# Nanobody substitutions against a bacterial TusA family sulfurtransferase

Target, a bacterial sulfurtransferase of the TusA family: MEIKETLDTRGMVCPMPVLKTAKRIKEVAKGVLLEVLADDEGAIEDFPAWCEQTGNTFVKYEKREDYFSFIIKKGE

Starting nanobody (numbered sequentially, not by an antibody scheme): QVQLQESGGGLVQAGGSLRLSCAAAGRTDDIYNIGWFRQAPGKEREFVGTMRWSDGAAYYADSVKGRFIISRDNAKNTVYLQMNSLKPEDTAVYYCAAGLRGRSSFFRGAYWGQGTQVTVSS

Predicted starting complex, target first:
Amino acid sequence: MEIKETLDTRGMVCPMPVLKTAKRIKEVAKGVLLEVLADDEGAIEDFPAWCEQTGNTFVKYEKREDYFSFIIKKGE
Amino acid sequence: QVQLQESGGGLVQAGGSLRLSCAAAGRTDDIYNIGWFRQAPGKEREFVGTMRWSDGAAYYADSVKGRFIISRDNAKNTVYLQMNSLKPEDTAVYYCAAGLRGRSSFFRGAYWGQGTQVTVSS
Repeated sequence: MEIKETLDTRGMVCPMPVLKTAKRIKEVAKGVLLEVLADDEGAIEDFPAWCEQTGNTFVKYEKREDYFSFIIKKGE
Repeated sequence: QVQLQESGGGLVQAGGSLRLSCAAAGRTDDIYNIGWFRQAPGKEREFVGTMRWSDGAAYYADSVKGRFIISRDNAKNTVYLQMNSLKPEDTAVYYCAAGLRGRSSFFRGAYWGQGTQVTVSS
């Protein structure tokens, strides 16, 4: 799995991590993996729901010491 | 569940101010965050700002940052949107929305108010 870009949204309040991702993901090619960093735990529910609605893929997330890393794949 | 009612909309001249209210009722102890959104005719609904319920932390869209302020009155379960330095481009129906713990903020299962019209004349 090769992550092409990391978008840092730590310090932002939900729904901002997803909204920033939505803007950035328009600029990447289909199938590209985007890592998004966030520290608002609401993002755990937001990313799967947003991906389902938009046709992007929620690949996984990982809890780190004081933030989360989300892996999103650009869909069709 | 949760019921939301917006109020405070109206007609105002450019440069003026309005304060919108979003009164929350029902099972309000499940709220994770409150968001303000707006929709102008012929446009998609646009994020305006959000406030996390637990600590009051707020974040704003770039288009309104520095002009709009979200606050709340915990005793009344009411969230406010103070809109200053209004521009004709701010004309829209304004909605508040509540995201619940254990659900997405506003992407699945949020509760929405019915909206209040704000019209800014030049």

All structures and binding outcomes here come from computation, not measurement.

## Y32M + A58R + S104N

Computed binding went down with Y32M + A58R + S104N. In CDR1, Y32 had hydrogen-bonded to the target's D40 and G42 backbone; methionine, lacking a hydroxyl, only packed against target E41 and G42. N104 in CDR3 gave up serine's packing on target E45 and D46, while CDR2 position 58 stayed marginal. Either loss may have mattered.

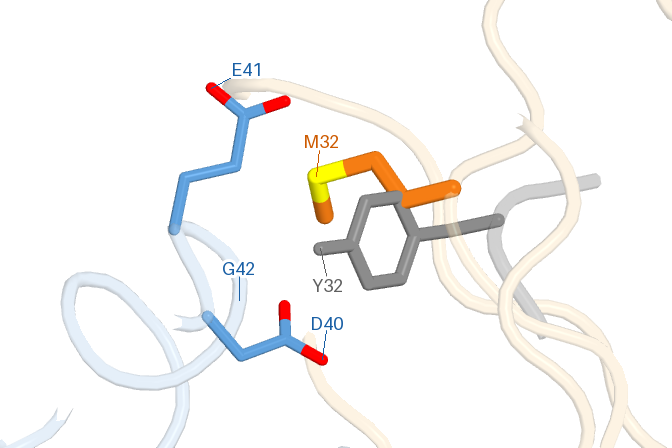
Y32M beside target D40, E41 and G42, with the old side chain gray, the new one orange and target residues blue. Only one of the repeated predictions is pictured each time, with dashes for its possible hydrogen bonds; only those that persist from model to model count as bonds in the text.

## Y59S + G99L + G102D

Y59S + G99L + G102D outperformed the start in silico and became the baseline. In CDR2, Y59 had rested on target M12 and M16; in a shifted pose, the small serine hydrogen-bonded to the target's V13 backbone. L99 in CDR3 gained contact with target P15. These gains may have outweighed placing D102 near the target's like-charged E45.

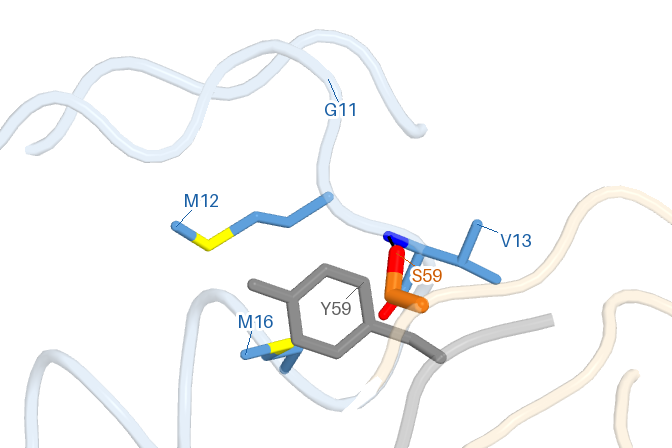
Y59S with target G11, M12, V13 and M16.

## S104T + S105T + R108M

By the model, S104T + S105T + R108M was less likely to bind, so the baseline stayed. Position 105 lost its backbone hydrogen bond to target Q53, and M108 only grazed that residue where arginine had packed against it. The branched threonines may have nudged CDR3 out of place, although no substitution was isolated.

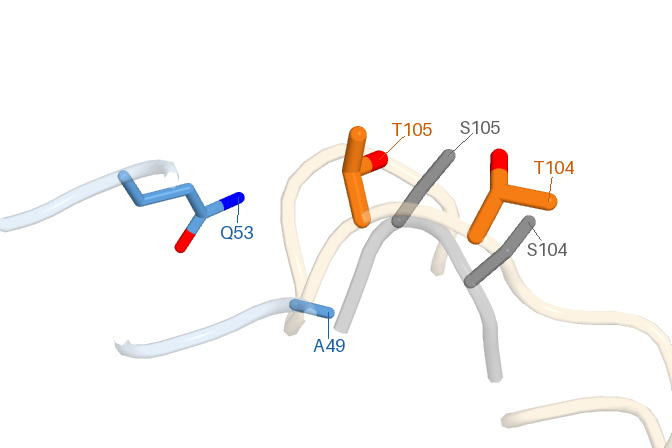
S105T and S104T near target A49 and Q53.

## N33W + S104G

N33W + S104G raised computed binding and was carried forward. In CDR1, N33 had hydrogen-bonded to the target's C14 backbone; tryptophan instead covered C14 and P15, a nonpolar surface suited to a broad ring. G104 made little contact, but its flexibility may have helped neighboring S105 and F106 settle against target D46.

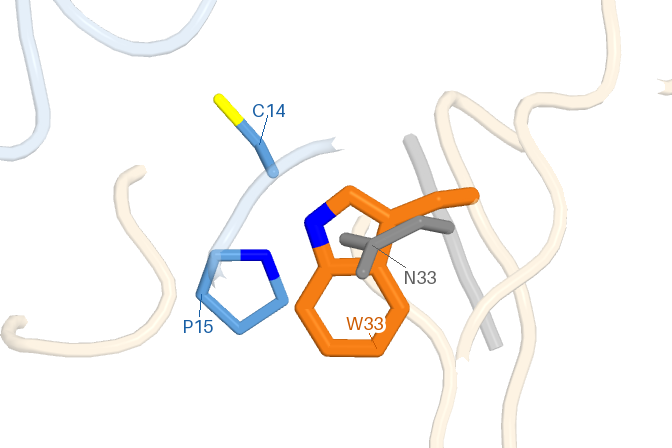
N33W against target C14 and P15.

## R52Y + S105R

Computed binding fell sharply with R52Y + S105R, and no reliable pose emerged. In the baseline, R52 in CDR2 formed a salt bridge with target D40, which neutral tyrosine could not reproduce. The much longer arginine also replaced a serine hydrogen-bonded to target D46. Either change could have been responsible.

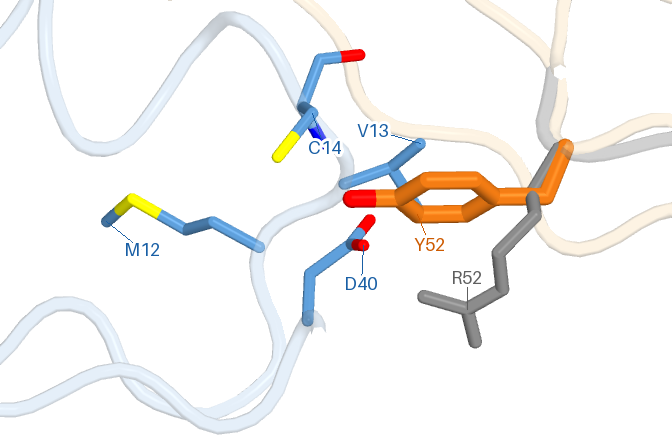
R52Y laid onto the earlier pose, with target M12, V13, C14 and D40.

## S59M + F106Y + F107W

S59M + F106Y + F107W underperformed badly in silico, leaving the binding mode uncertain. Methionine removed the hydroxyl beside the target's V13 backbone. In CDR3, F106 had lain on target P15, and F107 against V18, D46, A49, W50 and Q53, so enlarging both rings may have overcrowded that surface.

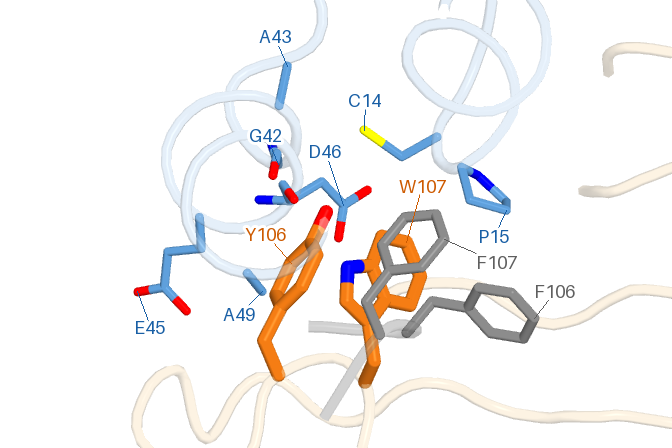
F107W and F106Y laid onto the earlier pose, with target C14, P15, G42, A43, E45, D46 and A49.

## A58T + R101H + F107L

The model rated A58T + R101H + F107L more likely to bind, making it the new baseline. L107 touched only target P15, and F106 now lay against P15, V18, L19, D46 and W50, much of F107's former site. The smaller leucine plausibly let its neighbor fit this largely hydrophobic patch. T58 remained peripheral and H101 made no lasting contact, though neither can be ruled out.

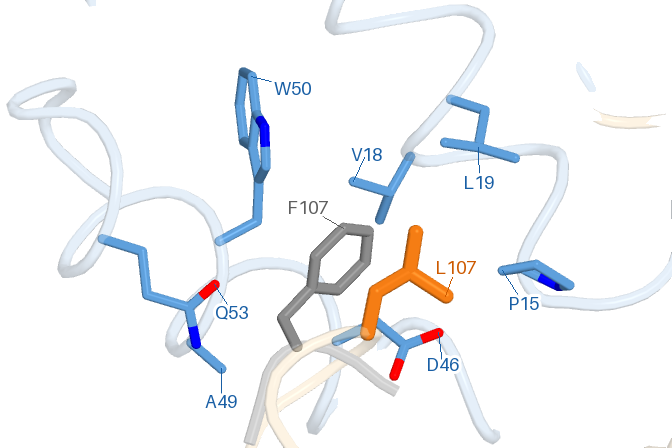
F107L with target P15, V18, L19, D46, A49, W50 and Q53.

## W33N + A57R + L107F

W33N + A57R + L107F sent computed binding far down. F107 returned to the target's V18/W50 patch, N33 traded ring packing for its old hydrogen bond, and R57 in CDR2 leaned on target V13. Meanwhile, the binder's Y32 and T50 lost their packing on target C14, and R52 on V13. The broader contact at 107 did not appear to compensate.

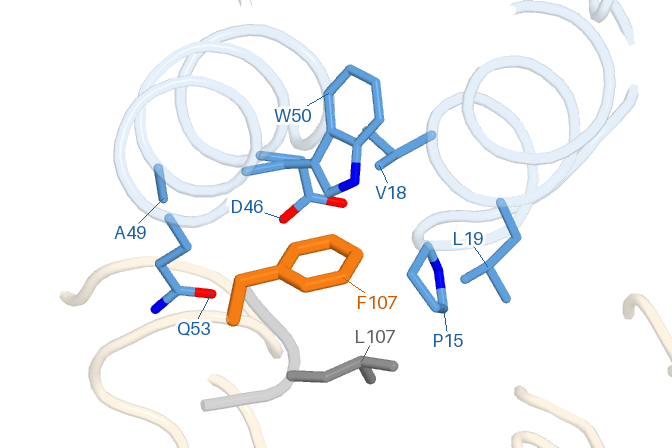
L107F with target P15, V18, L19, D46, A49, W50 and Q53.

## Y32L + S59Y + F106Y

Y32L + S59Y + F106Y was far less likely to bind by the model, which could not place it with confidence. Leucine could not make Y32's hydrogen bonds to target D40 and G42, Y59 restored bulk beside target V13, and Y106 brought a hydroxyl to the hydrophobic patch. Their separate costs were unknown.

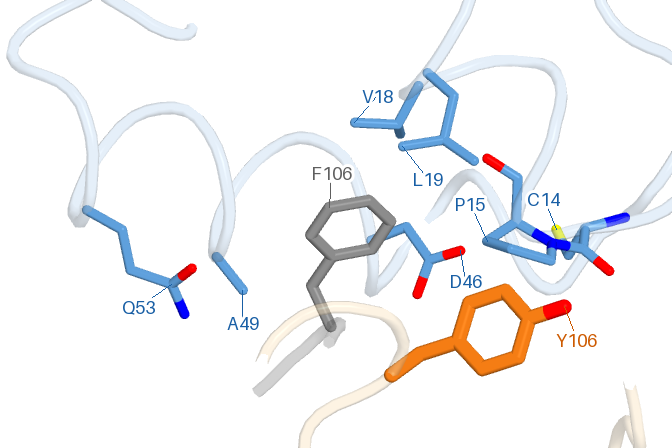
F106Y laid onto the earlier pose, with target C14, P15, V18, L19, D46, A49 and Q53.

## T50Y + S59V

With T50Y + S59V, computed binding dropped steeply and the pose became unreliable. The binder's T50 and S59 had hydrogen-bonded to the target backbone at C14 and V13, respectively. Tyrosine was probably too long for such close contact, and valine had no hydroxyl to offer.

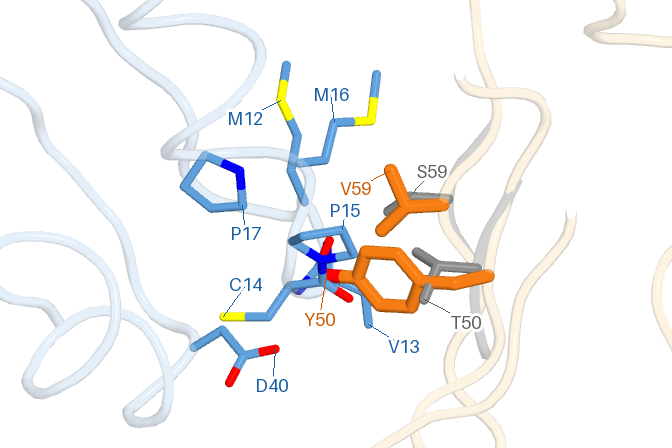
T50Y and S59V laid onto the earlier pose, with target M12, V13, C14, P15, M16, P17 and D40.

## R52F + D102K

R52F + D102K fell well short of the baseline in silico, with no dependable pose. Lysine at 102 might have relieved repulsion from target E45, but phenylalanine removed the salt bridge to target D40. As with R52Y, that loss was a plausible cause, though not an isolated one.

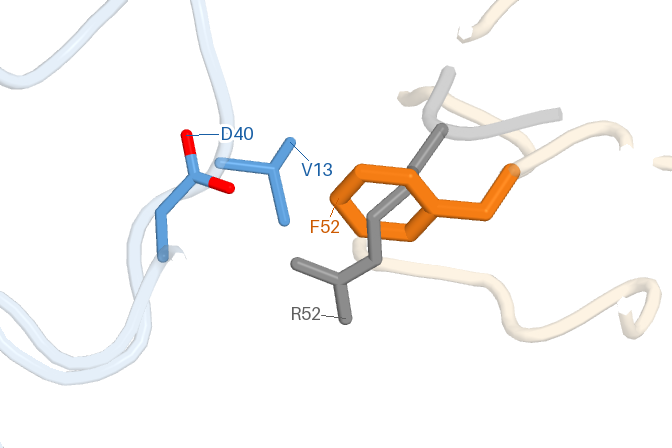
R52F with target V13 and D40.

## T58R + G104S + L107I

Computed binding went down a long way for T58R + G104S + L107I. Isoleucine, branched closer to the backbone, lost leucine's packing on target P15 and only brushed L19. Positions 58 and 104 stayed marginal. In the binder's framework, F47 also left target P15 and D62 lost its salt bridge to target K20, suggesting a wider loosening.

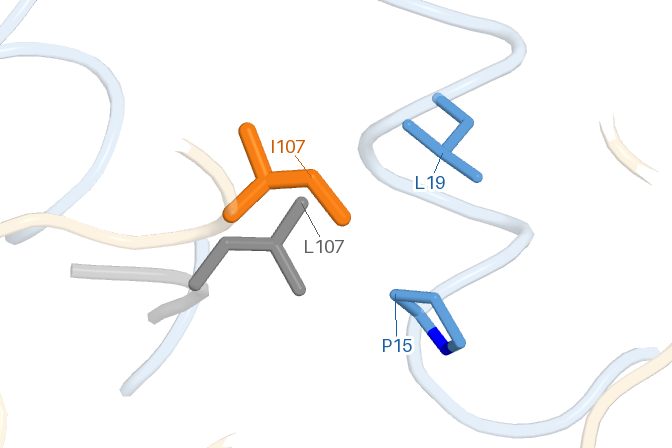
L107I with target P15 and L19.

## W33N + G104S

W33N + G104S underperformed the baseline in silico. N33 recovered its hydrogen bond to the target's C14 backbone, but tryptophan's packing on C14 and P15 disappeared, as did Y32's on C14. S104 hardly reached the target. This reversal supported the W33/G104 pair without separating the two.

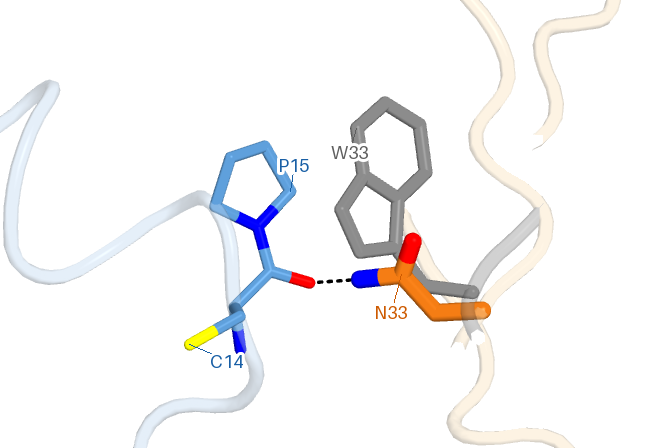
W33N against target C14 and P15.

## T50F + S59W + R108L

T50F + S59W + R108L greatly lowered computed binding and yielded no trustworthy complex. Large rings replaced both small CDR2 hydroxyl residues along the target's V13–P15 loop, probably crowding it while removing hydrogen bonds. Leucine also replaced the arginine that had rested on target Q53.

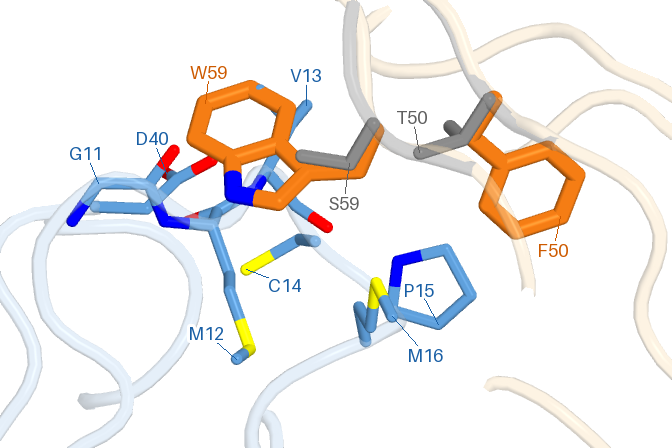
T50F and S59W laid onto the earlier pose, with target G11, M12, V13, C14, P15, M16 and D40.

## S59L + S105N + F106Y

The model found S59L + S105N + F106Y much less likely to bind and settled on no clear pose. L59 could not keep serine's hydrogen bond to target V13, and Y106 added polarity near target V18 and L19. S105 had bonded to target Q53 through its backbone, so asparagine's effect was harder to infer.

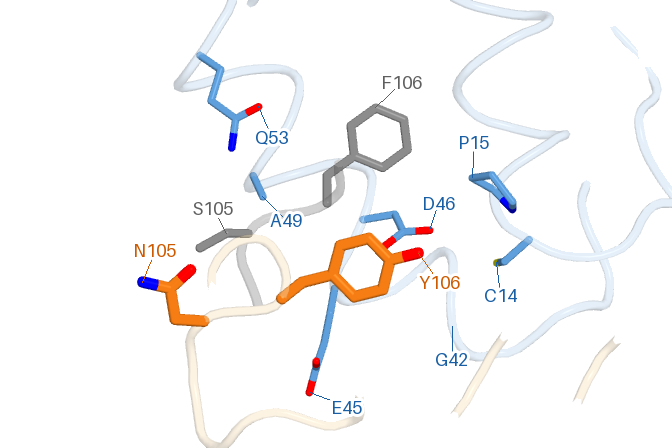
F106Y and S105N laid onto the earlier pose, with target C14, P15, G42, E45, D46, A49 and Q53.

## A57I + F106M

A57I + F106M performed far worse in silico and adopted a different pose. M106 contacted target W50 and Q53, abandoning P15, V18, L19 and D46, while I57 had no consistent contact. A flexible methionine may have been a poor replacement for a flat, rigid ring on this patch.

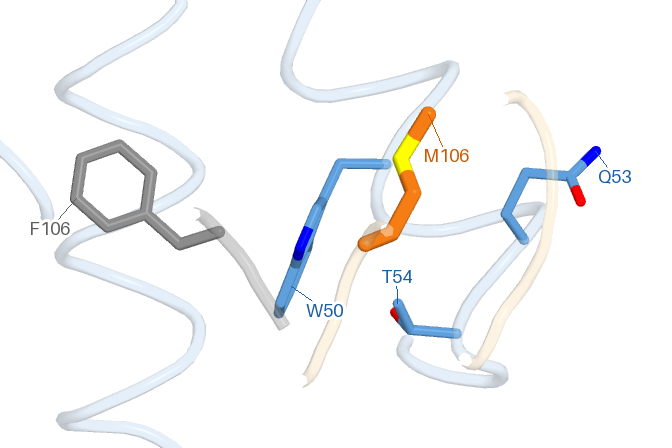
F106M with target W50, Q53 and T54, the old binder laid onto the new pose.

## R52G + S59A

Computed binding plunged with R52G + S59A, and the model gave no credible placement. Both side chains shrank, so crowding was an unlikely explanation. More plausibly, the binder missed R52's salt bridge to target D40, S59's hydrogen bond to target V13, or both.

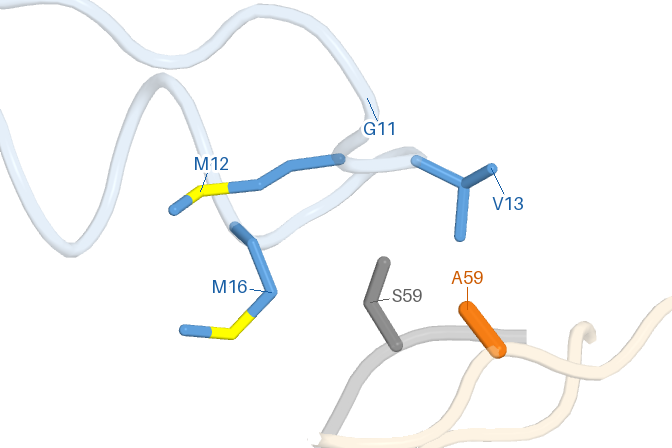
S59A with target G11, M12, V13 and M16.

## Y32P + F106Y

Y32P + F106Y was much less likely to bind, by the model. Proline lost Y32's contacts with target C14, D40 and G42, and neighboring W33 came off target P15. Y106 kept most of phenylalanine's packing, so disruption of CDR1 seemed the likelier cause, although every variant containing F106Y had fared poorly.

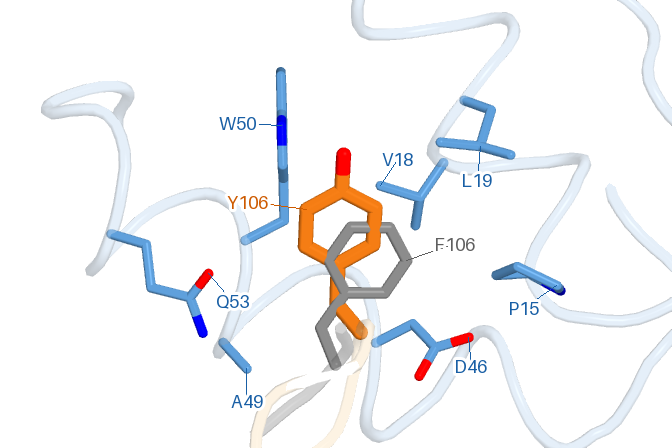
F106Y with target P15, V18, L19, D46, A49, W50 and Q53.

## The resulting design

The best design was the baseline set by A58T + R101H + F107L. It carried N33W + A58T + Y59S + G99L + R101H + G102D + S104G + F107L relative to the start, had a confidently modelled interface, and far outperformed the start in silico.

Final sequence: QVQLQESGGGLVQAGGSLRLSCAAAGRTDDIYWIGWFRQAPGKEREFVGTMRWSDGATSYADSVKGRFIISRDNAKNTVYLQMNSLKPEDTAVYYCAALLHDRGSFLRGAYWGQGTQVTVSS

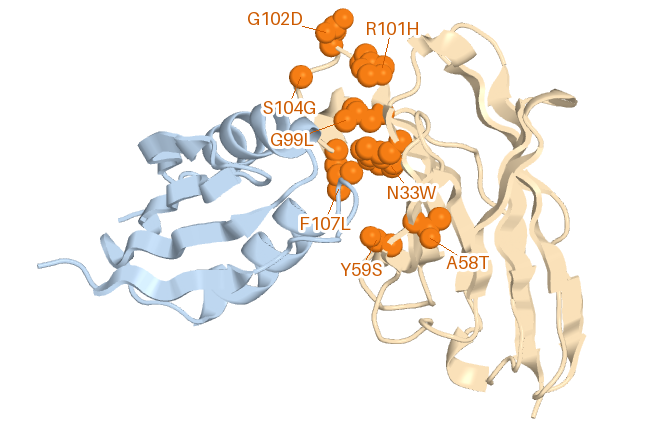
The whole final complex, with the target pale blue, the binder pale orange and side chains that differ from the start as orange spheres.

## What this target wants from a binder

The predictions favored close coverage of the target's V13–P15 loop: small hydroxyl residues at binder positions 50 and 59 to hydrogen-bond to its backbone, and hydrophobic W33, F47 and L107 around P15. At target D40, they favored a hydrogen-bonding tyrosine at 32 and a salt-bridging arginine at 52. On the target's V18/L19/W50 patch, they favored phenylalanine at 106, with leucine beside it and glycine at 104. The binder's D62 paired with target K20, and S105 and R108 met target Q53.

The predictions argued against bulk or loss of the hydroxyl at 50 and 59, removing the charge at 52, and replacing Y32, F106 or L107. Since substitutions always came in groups, these preferences are inferences, and T58, L99, H101 and D102 may simply have been carried along.